# Substitutions in a minibinder against a Rhodospirillales hydrolase

Target hydrolase: MLAMLLIFDCDGVLVDSEMIASRVLAGQLSAAGYPVTARQCRERFTGKWMTDVVNMVRAEGVDVPDDFIEVLKVKDREAFARELKPMPGVLEMVRELRHDRCVASSGPIVKMETTLGVTGLLPYFRPHLFSAAMVRRGKPEPDLFLHAANAMGREPRDCLVIEDSTAGITAARRAGMRVLGFAGASHAREVAGYQGMLMDAGAECVFDDMMRLPDLIKGV

Starting 85-residue binder: DDDDDFRALLAAVERVAEANGLSPEDIRFFEILLERMRELADEEGEDFRFQFKFMISRIIRFAAEGFDDFFDDDDDRDYRAGRRR

In silico complex, binder last:
Amino acid sequence: MLAMLLIFDCDGVLVDSEMIASRVLAGQLSAAGYPVTARQCRERFTGKWMTDVVNMVRAEGVDVPDDFIEVLKVKDREAFARELKPMPGVLEMVRELRHDRCVASSGPIVKMETTLGVTGLLPYFRPHLFSAAMVRRGKPEPDLFLHAANAMGREPRDCLVIEDSTAGITAARRAGMRVLGFAGASHAREVAGYQGMLMDAGAECVFDDMMRLPDLIKGV
Amino acid sequence: DDDDDFRALLAAVERVAEANGLSPEDIRFFEILLERMRELADEEGEDFRFQFKFMISRIIRFAAEGFDDFFDDDDDRDYRAGRRR
């Protein structure tokens, strides 16, 4: 068990970021003339490229400003800095955790350092932060998780991934790694069938309370 | 006294950021980060002091060198990965 390397996703696992991001997007789209709620943004736009979201909205006749994405990025980072919270139970969990650990995220290092920093999590993970920018292919390809395992000196069979997304679970399975699905993020709790979706993607089990992770690790 | 030290830190970060041509929006972001880190340091005490020093050094580095996009739209590789919202 202690020989196991834990590889954590960041957004939706360690930090509860999606509700903030969707609220900011909804506010900016509404200000541009596309009335939409944060929930509608999550339902309509999750998993889409932001340039595709802008094109979809423009196709409905809305005059989205050319600098929309640049302004959105500014608004997002400010909102995260002010409001981002660690996932419930994660600070308590990580204080007790004795396993080697790292973070592997689709986001850039600066985002991970900022979001982990303002939530008090950064000391428990630095310097072992790995970004999709370091590899050729992001999730659902295995490249990021293989990179993290290699950098940490571990074989895939000795890694356990903690993920909240089907793309991330698929990536872990393609890397030859075990994976637990996390369904406790605020955005996941409002989606019917979320746990089943993660199981179908290949999660070994799914949990929604980060305080349970130490016991779950013992059972694997 | 601690409040004066913090104001001096804010002013120093602003000067470095301005000298390196960062936008008013970047400077505002650093101010928000520093205020948040001070709040955490006040709440968490000595356990957070090391993280506060680390985050200050990262903010100064960002101010001096610029920083990467929070949502990475450009990848030095051939593939632009989708960002989930």

Binder helix 2 lies along target residues V74 to R82 and reaches V118, while helix 3 covers the target from V110 to R126. The binder's acidic C-terminal loop meets target K73 and its neighbors.

All structures and effects on binding are computed, and none is measured. Each mutant is built on and compared with the template, the best design so far. Substitutions always refer to the binder.

## Helix 3 and the surface around target G117

F54Y+M55Y changes a phenylalanine resting on target L122 and R126 and a methionine lying against target G117. According to the model, the pair likely diminishes binding greatly. No reliable pose emerges. Glycine leaves the target backbone exposed, and a rigid ring may fit there less easily than methionine, although the two substitutions are not separated here.

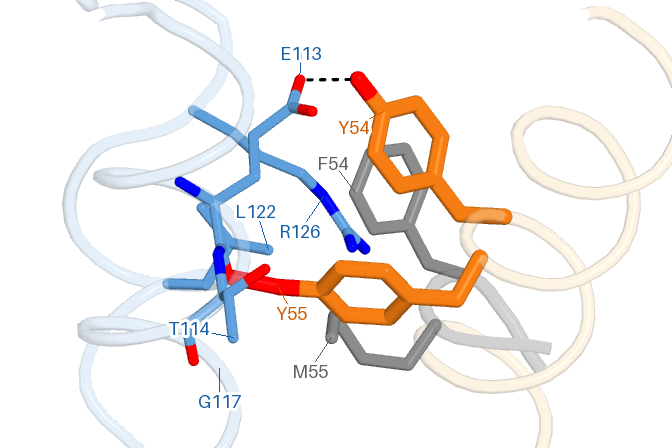
F54Y and M55Y near target E113, G117, L122 and R126, with old side chains gray, new ones orange and target residues blue. In every panel, a dashed line is a polar contact in that particular model; only those that persist from model to model count as bonds in the text.

In Q51N+G82L, binder Q51 hydrogen-bonds to the backbone of target G117 and touches G120 and P123, while binder G82 only grazes target W49. The mutant should bind far less avidly than the template. Its placement is uncertain, and either asparagine's shorter reach or leucine's bulk could be responsible.

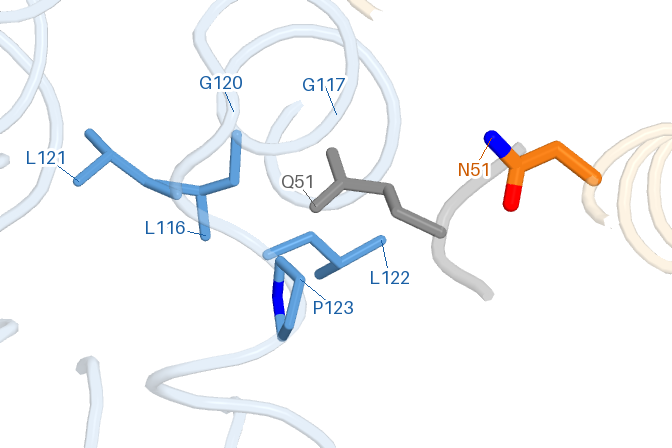
Q51N, laid onto the earlier pose, near target G117, G120 and P123.

D47E lengthens a helix 3 residue with no lasting target contact. Relative to the template, it makes the predicted interaction weaker. Binder E47 gains a salt bridge to target R95, but the pose shifts, possibly costing more than the ion pair returns.

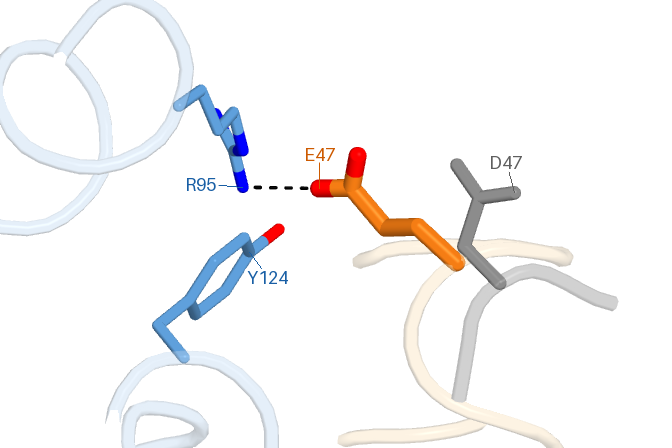
D47E with target R95 and Y124.

## Helix 2, helix 3 and the loop

R28E reverses the charge of a helix 2 arginine that forms a salt bridge with target E78 and lies near target R82. The computed verdict on binding is strongly unfavorable. The model finds no dependable pose, plausibly because attraction to E78 becomes repulsion.

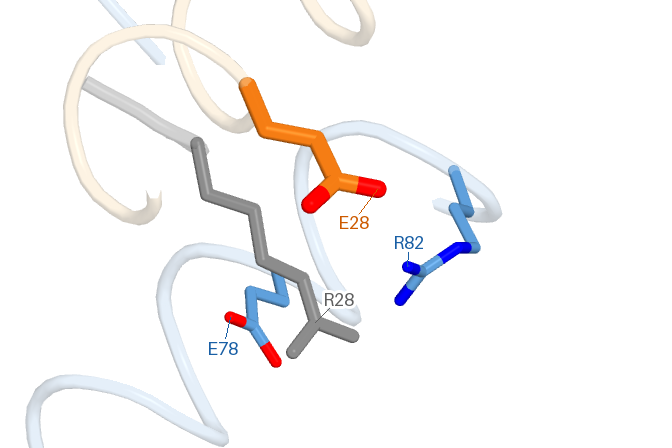
R28E with target E78 and R82.

M55Y alone replaces the methionine against target G117. The model suggests that it greatly diminishes binding. Again no pose is trustworthy, so this substitution would suffice to explain the F54Y+M55Y result.

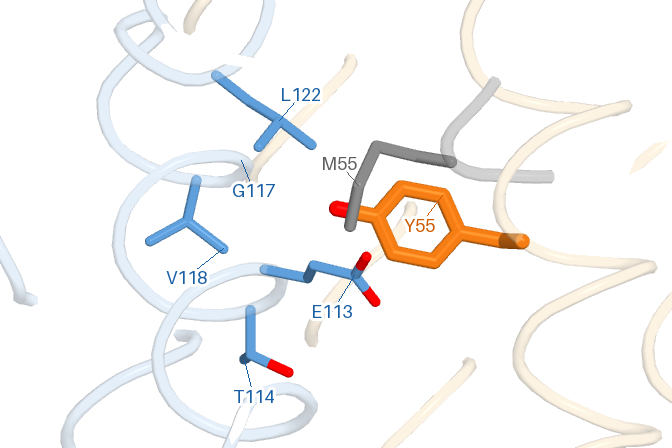
M55Y near target E113, T114, G117 and V118.

D47E+M55Y alters both the free aspartate and the methionine on target G117. This mutant should bind less avidly than the template, though the loss is smaller than with M55Y alone. In a shifted pose, binder E47 reaches target R95 and Y124, while binder Y55 hydrogen-bonds to the backbone of target E113 and touches G117 and L122. Binder R36 loses target V118, and binder F62 loses target V110. The ring can apparently be accommodated, but at the expense of packing elsewhere.

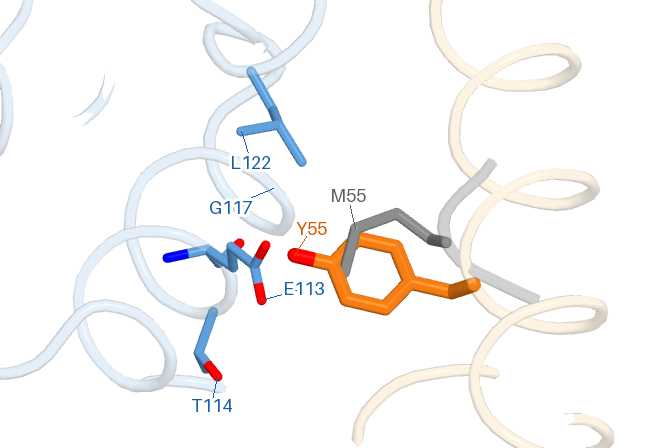
M55Y in the double mutant, with target E113, G117 and L122.

L40N+G82I replaces a leucine packed against target V118 and the glycine skimming target W49. The predicted interaction becomes much weaker. Binder N40 hydrogen-bonds to the V118 backbone, and binder I82 settles against target S22, L25, C41, R42 and T46. However, the pose moves, separating binder M55 from target G117 and breaking the hydrogen bond from binder E25 to target R77. New loop contacts seem not to compensate for disturbed helices.

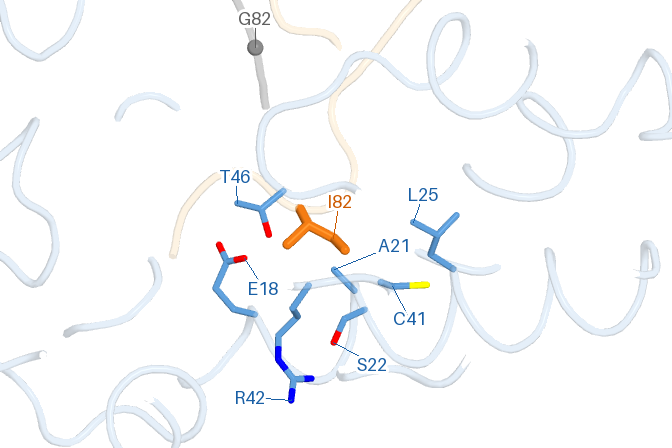
G82I, with the old binder laid onto the new pose, near target S22, L25, C41, R42 and T46.

## Charged residues of the loop

R77E replaces a binder arginine that hydrogen-bonds to the backbone of target V135. The modelled verdict is neutral, and the template is retained. Binder E77 makes no persistent contact, suggesting that the original bond contributes little.

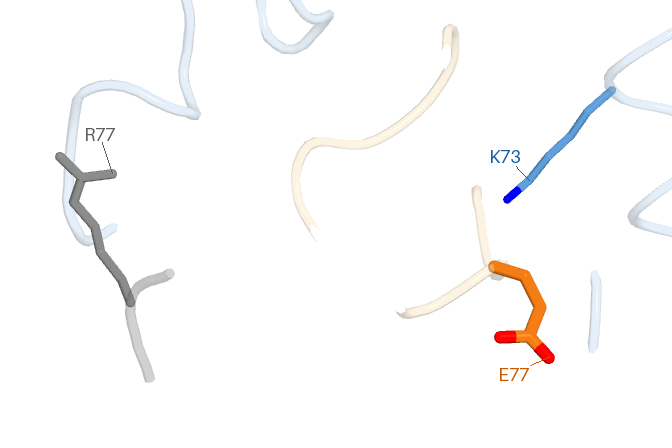
Binder R77E, with the old binder laid onto the new pose, and target K73.

D69N removes the charge from an aspartate that forms a salt bridge with target K73. By the model's account, it likely diminishes binding sharply. No credible pose remains. Because asparagine is nearly the same size, charge is probably what matters.

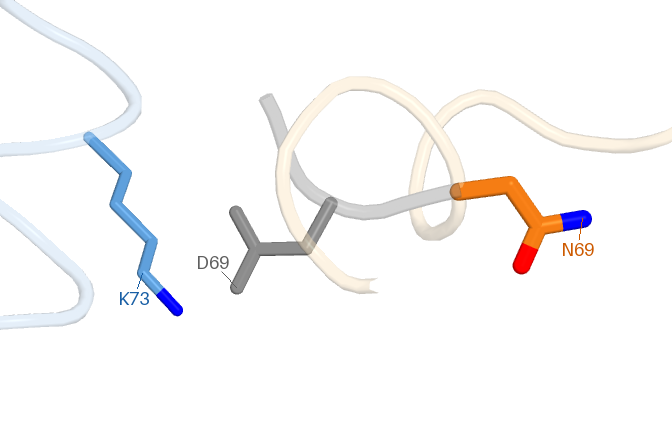
D69N with target K73.

## The helical face

R36Q shortens an arginine that hydrogen-bonds to the backbone of target A81, R82 and L84 and touches V118. The mutant should bind far less avidly than the template. It cannot be placed with confidence. Arginine can donate to several carbonyls at a helix end, an arrangement glutamine probably cannot reproduce.

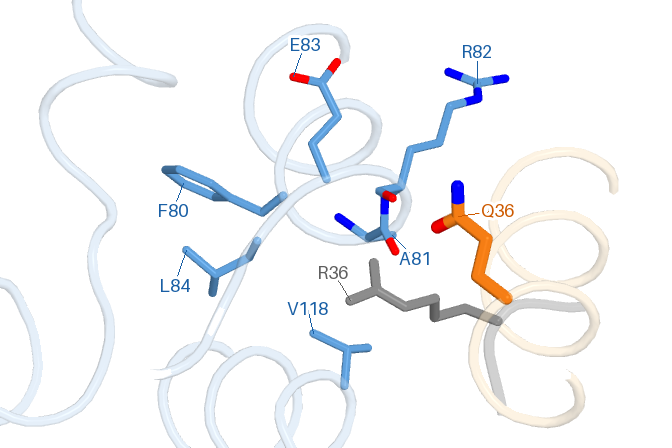
R36Q, laid onto the earlier pose, near target A81, R82, L84 and V118.

M55H puts a smaller, polar ring in place of the methionine on target G117. The predicted interaction is much weaker than the template's. The pose is unresolved, and the tyrosine and histidine results together suggest a preference for a flexible, nonpolar chain.

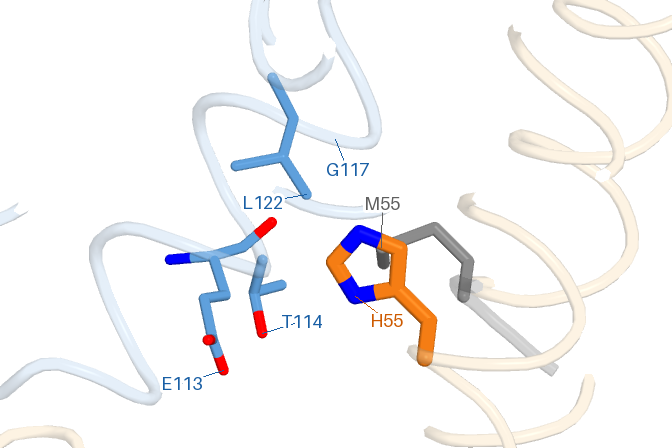
M55H near target E113, T114, G117 and L122.

F54A removes the ring that rests on target L122 and R126. The computed verdict is unfavorable. Binder A54 no longer holds a target contact, so lost nonpolar packing is the likely cause.

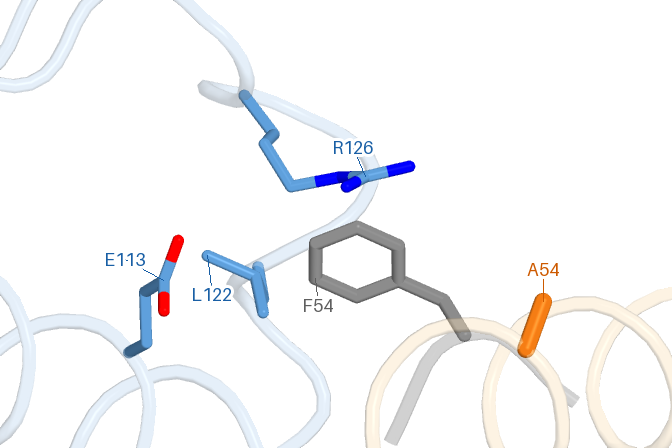
F54A with target E113, L122 and R126.

R28S+R58H replaces the arginines paired with target E78 and E113, respectively. The model indicates a large loss of binding. It gives no reliable pose. Both salt bridges are probably forfeited, but their separate costs are unknown.

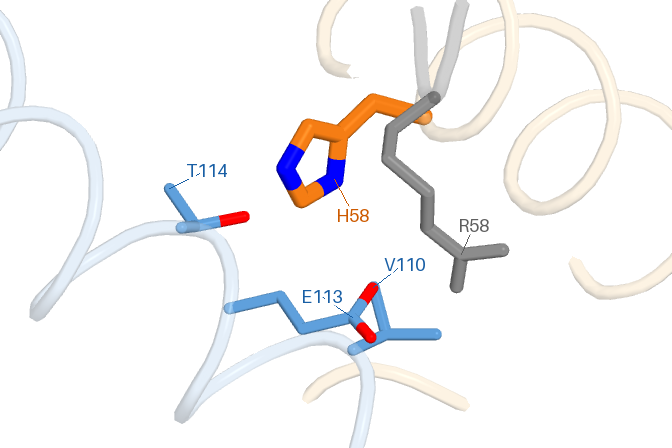
R58H near target V110, E113 and T114.

## The helix margins and adjoining loop

E25D+R61K shortens a glutamate that touches target V74 and hydrogen-bonds through backbone with target R77, and swaps an arginine with no stable contact. The mutant should bind more avidly, and it becomes the template. Binder D25 keeps both interactions, while binder K61 remains free. The pose shifts, moving binder R28 away from target R82 but binder R36 toward target K85. These contacts do not explain the gain, and neither substitution can be credited alone.

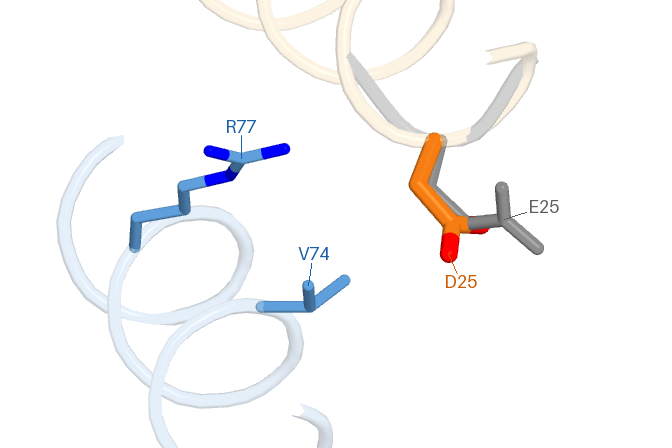
E25D with target V74 and R77.

F62Y adds a hydroxyl to the ring lying on target V110. Relative to the template, it makes the predicted interaction stronger, and it is carried forward. Binder Y62 keeps V110 and gains a hydrogen bond to target E113. As the pose adjusts, binder L33, F48 and Y79 pick up target T114, T119 and L72, respectively, while binder I32 loses target A81 and binder R36 loses target V118. Tyrosine probably suits this spot because a nonpolar side chain and a carboxylate sit side by side.

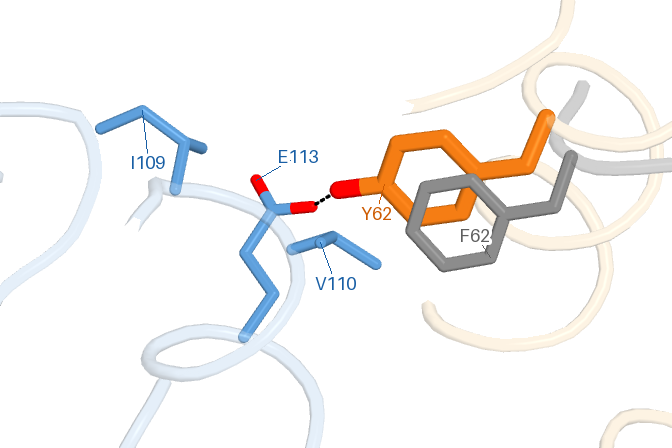
F62Y with target I109, V110 and E113.

R36Y+D78M changes two hydrogen-bonding residues. In the current template, binder R36 bonds to the backbone of target R82, while binder D78 touches target W49 and bonds to M50 and T51. The modelled verdict is strongly unfavorable. No convincing pose is found. Losing the arginine may be enough, as with R36Q, though methionine also lacks aspartate's ability to accept strong hydrogen bonds.

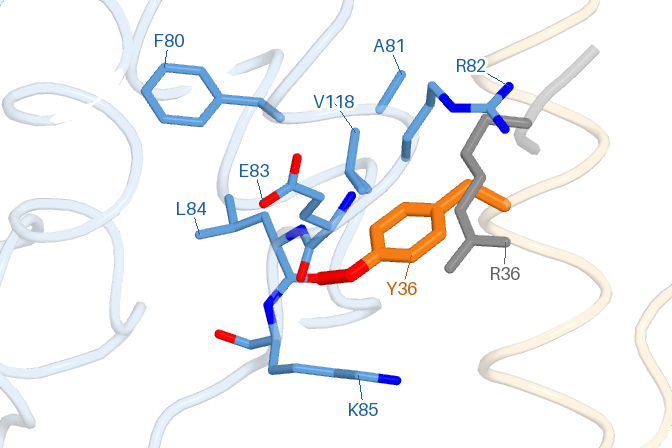
R36Y near target A81, R82, L84 and K85.

L40R+D47S replaces the leucine on target V118 and an aspartate that only brushes target R95. From what the model says, the pair likely leaves binding about the same, and it is not kept. In a shifted pose, binder R40 hydrogen-bonds to the V118 backbone, binder S47 is free, and binder F48 leaves target T119. The new bond may roughly offset lost packing.

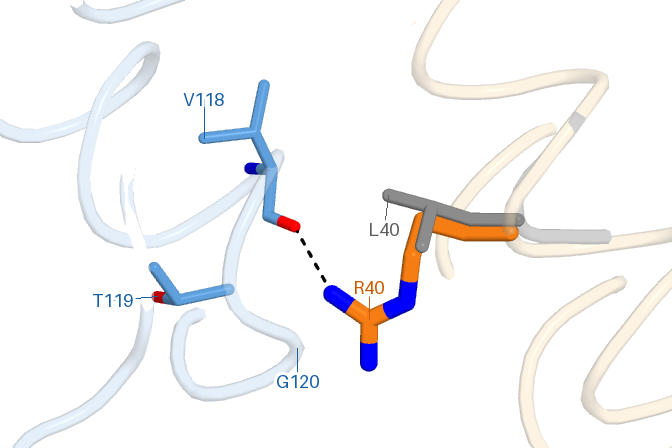
L40R with target V118, T119 and G120.

## The complete interface

The best design carries E25D+R61K+F62Y and is predicted to bind far better than the starting binder.

Final sequence: DDDDDFRALLAAVERVAEANGLSPDDIRFFEILLERMRELADEEGEDFRFQFKFMISRIIKYAAEGFDDFFDDDDDRDYRAGRRR

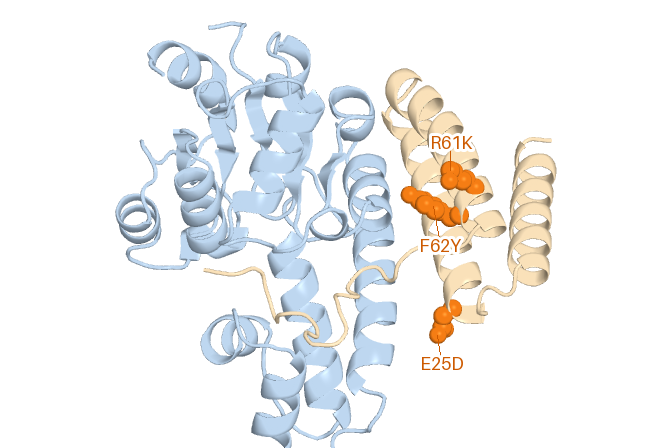
The final complex, with the target pale blue, the binder pale orange and the changed side chains as orange spheres.

The predictions favor charge complementarity around a nonpolar center. Binder R28 supplies a positive partner for target E78, binder D69 a negative partner for target K73, and binder R36 a long hydrogen-bond donor for the backbone near target R82. Binder R58, Q51 and D78 also make polar contacts, but each is changed only in a double mutant, so their importance is less certain.

On helix 3, the predictions favor a large nonpolar side chain at 54 for target L122, flexible methionine at 55, and tyrosine at 62 to engage both target V110 and E113. Binder D25 and K61 are supported only as a pair, and binder position 77 appears tolerant.

The changes to avoid are rings at binder position 55, truncation at 54, and loss of the charged side chains at 28, 36 or 69. New peripheral contacts, such as those of binder E47 or I82, bring no predicted benefit in the mutants that form them.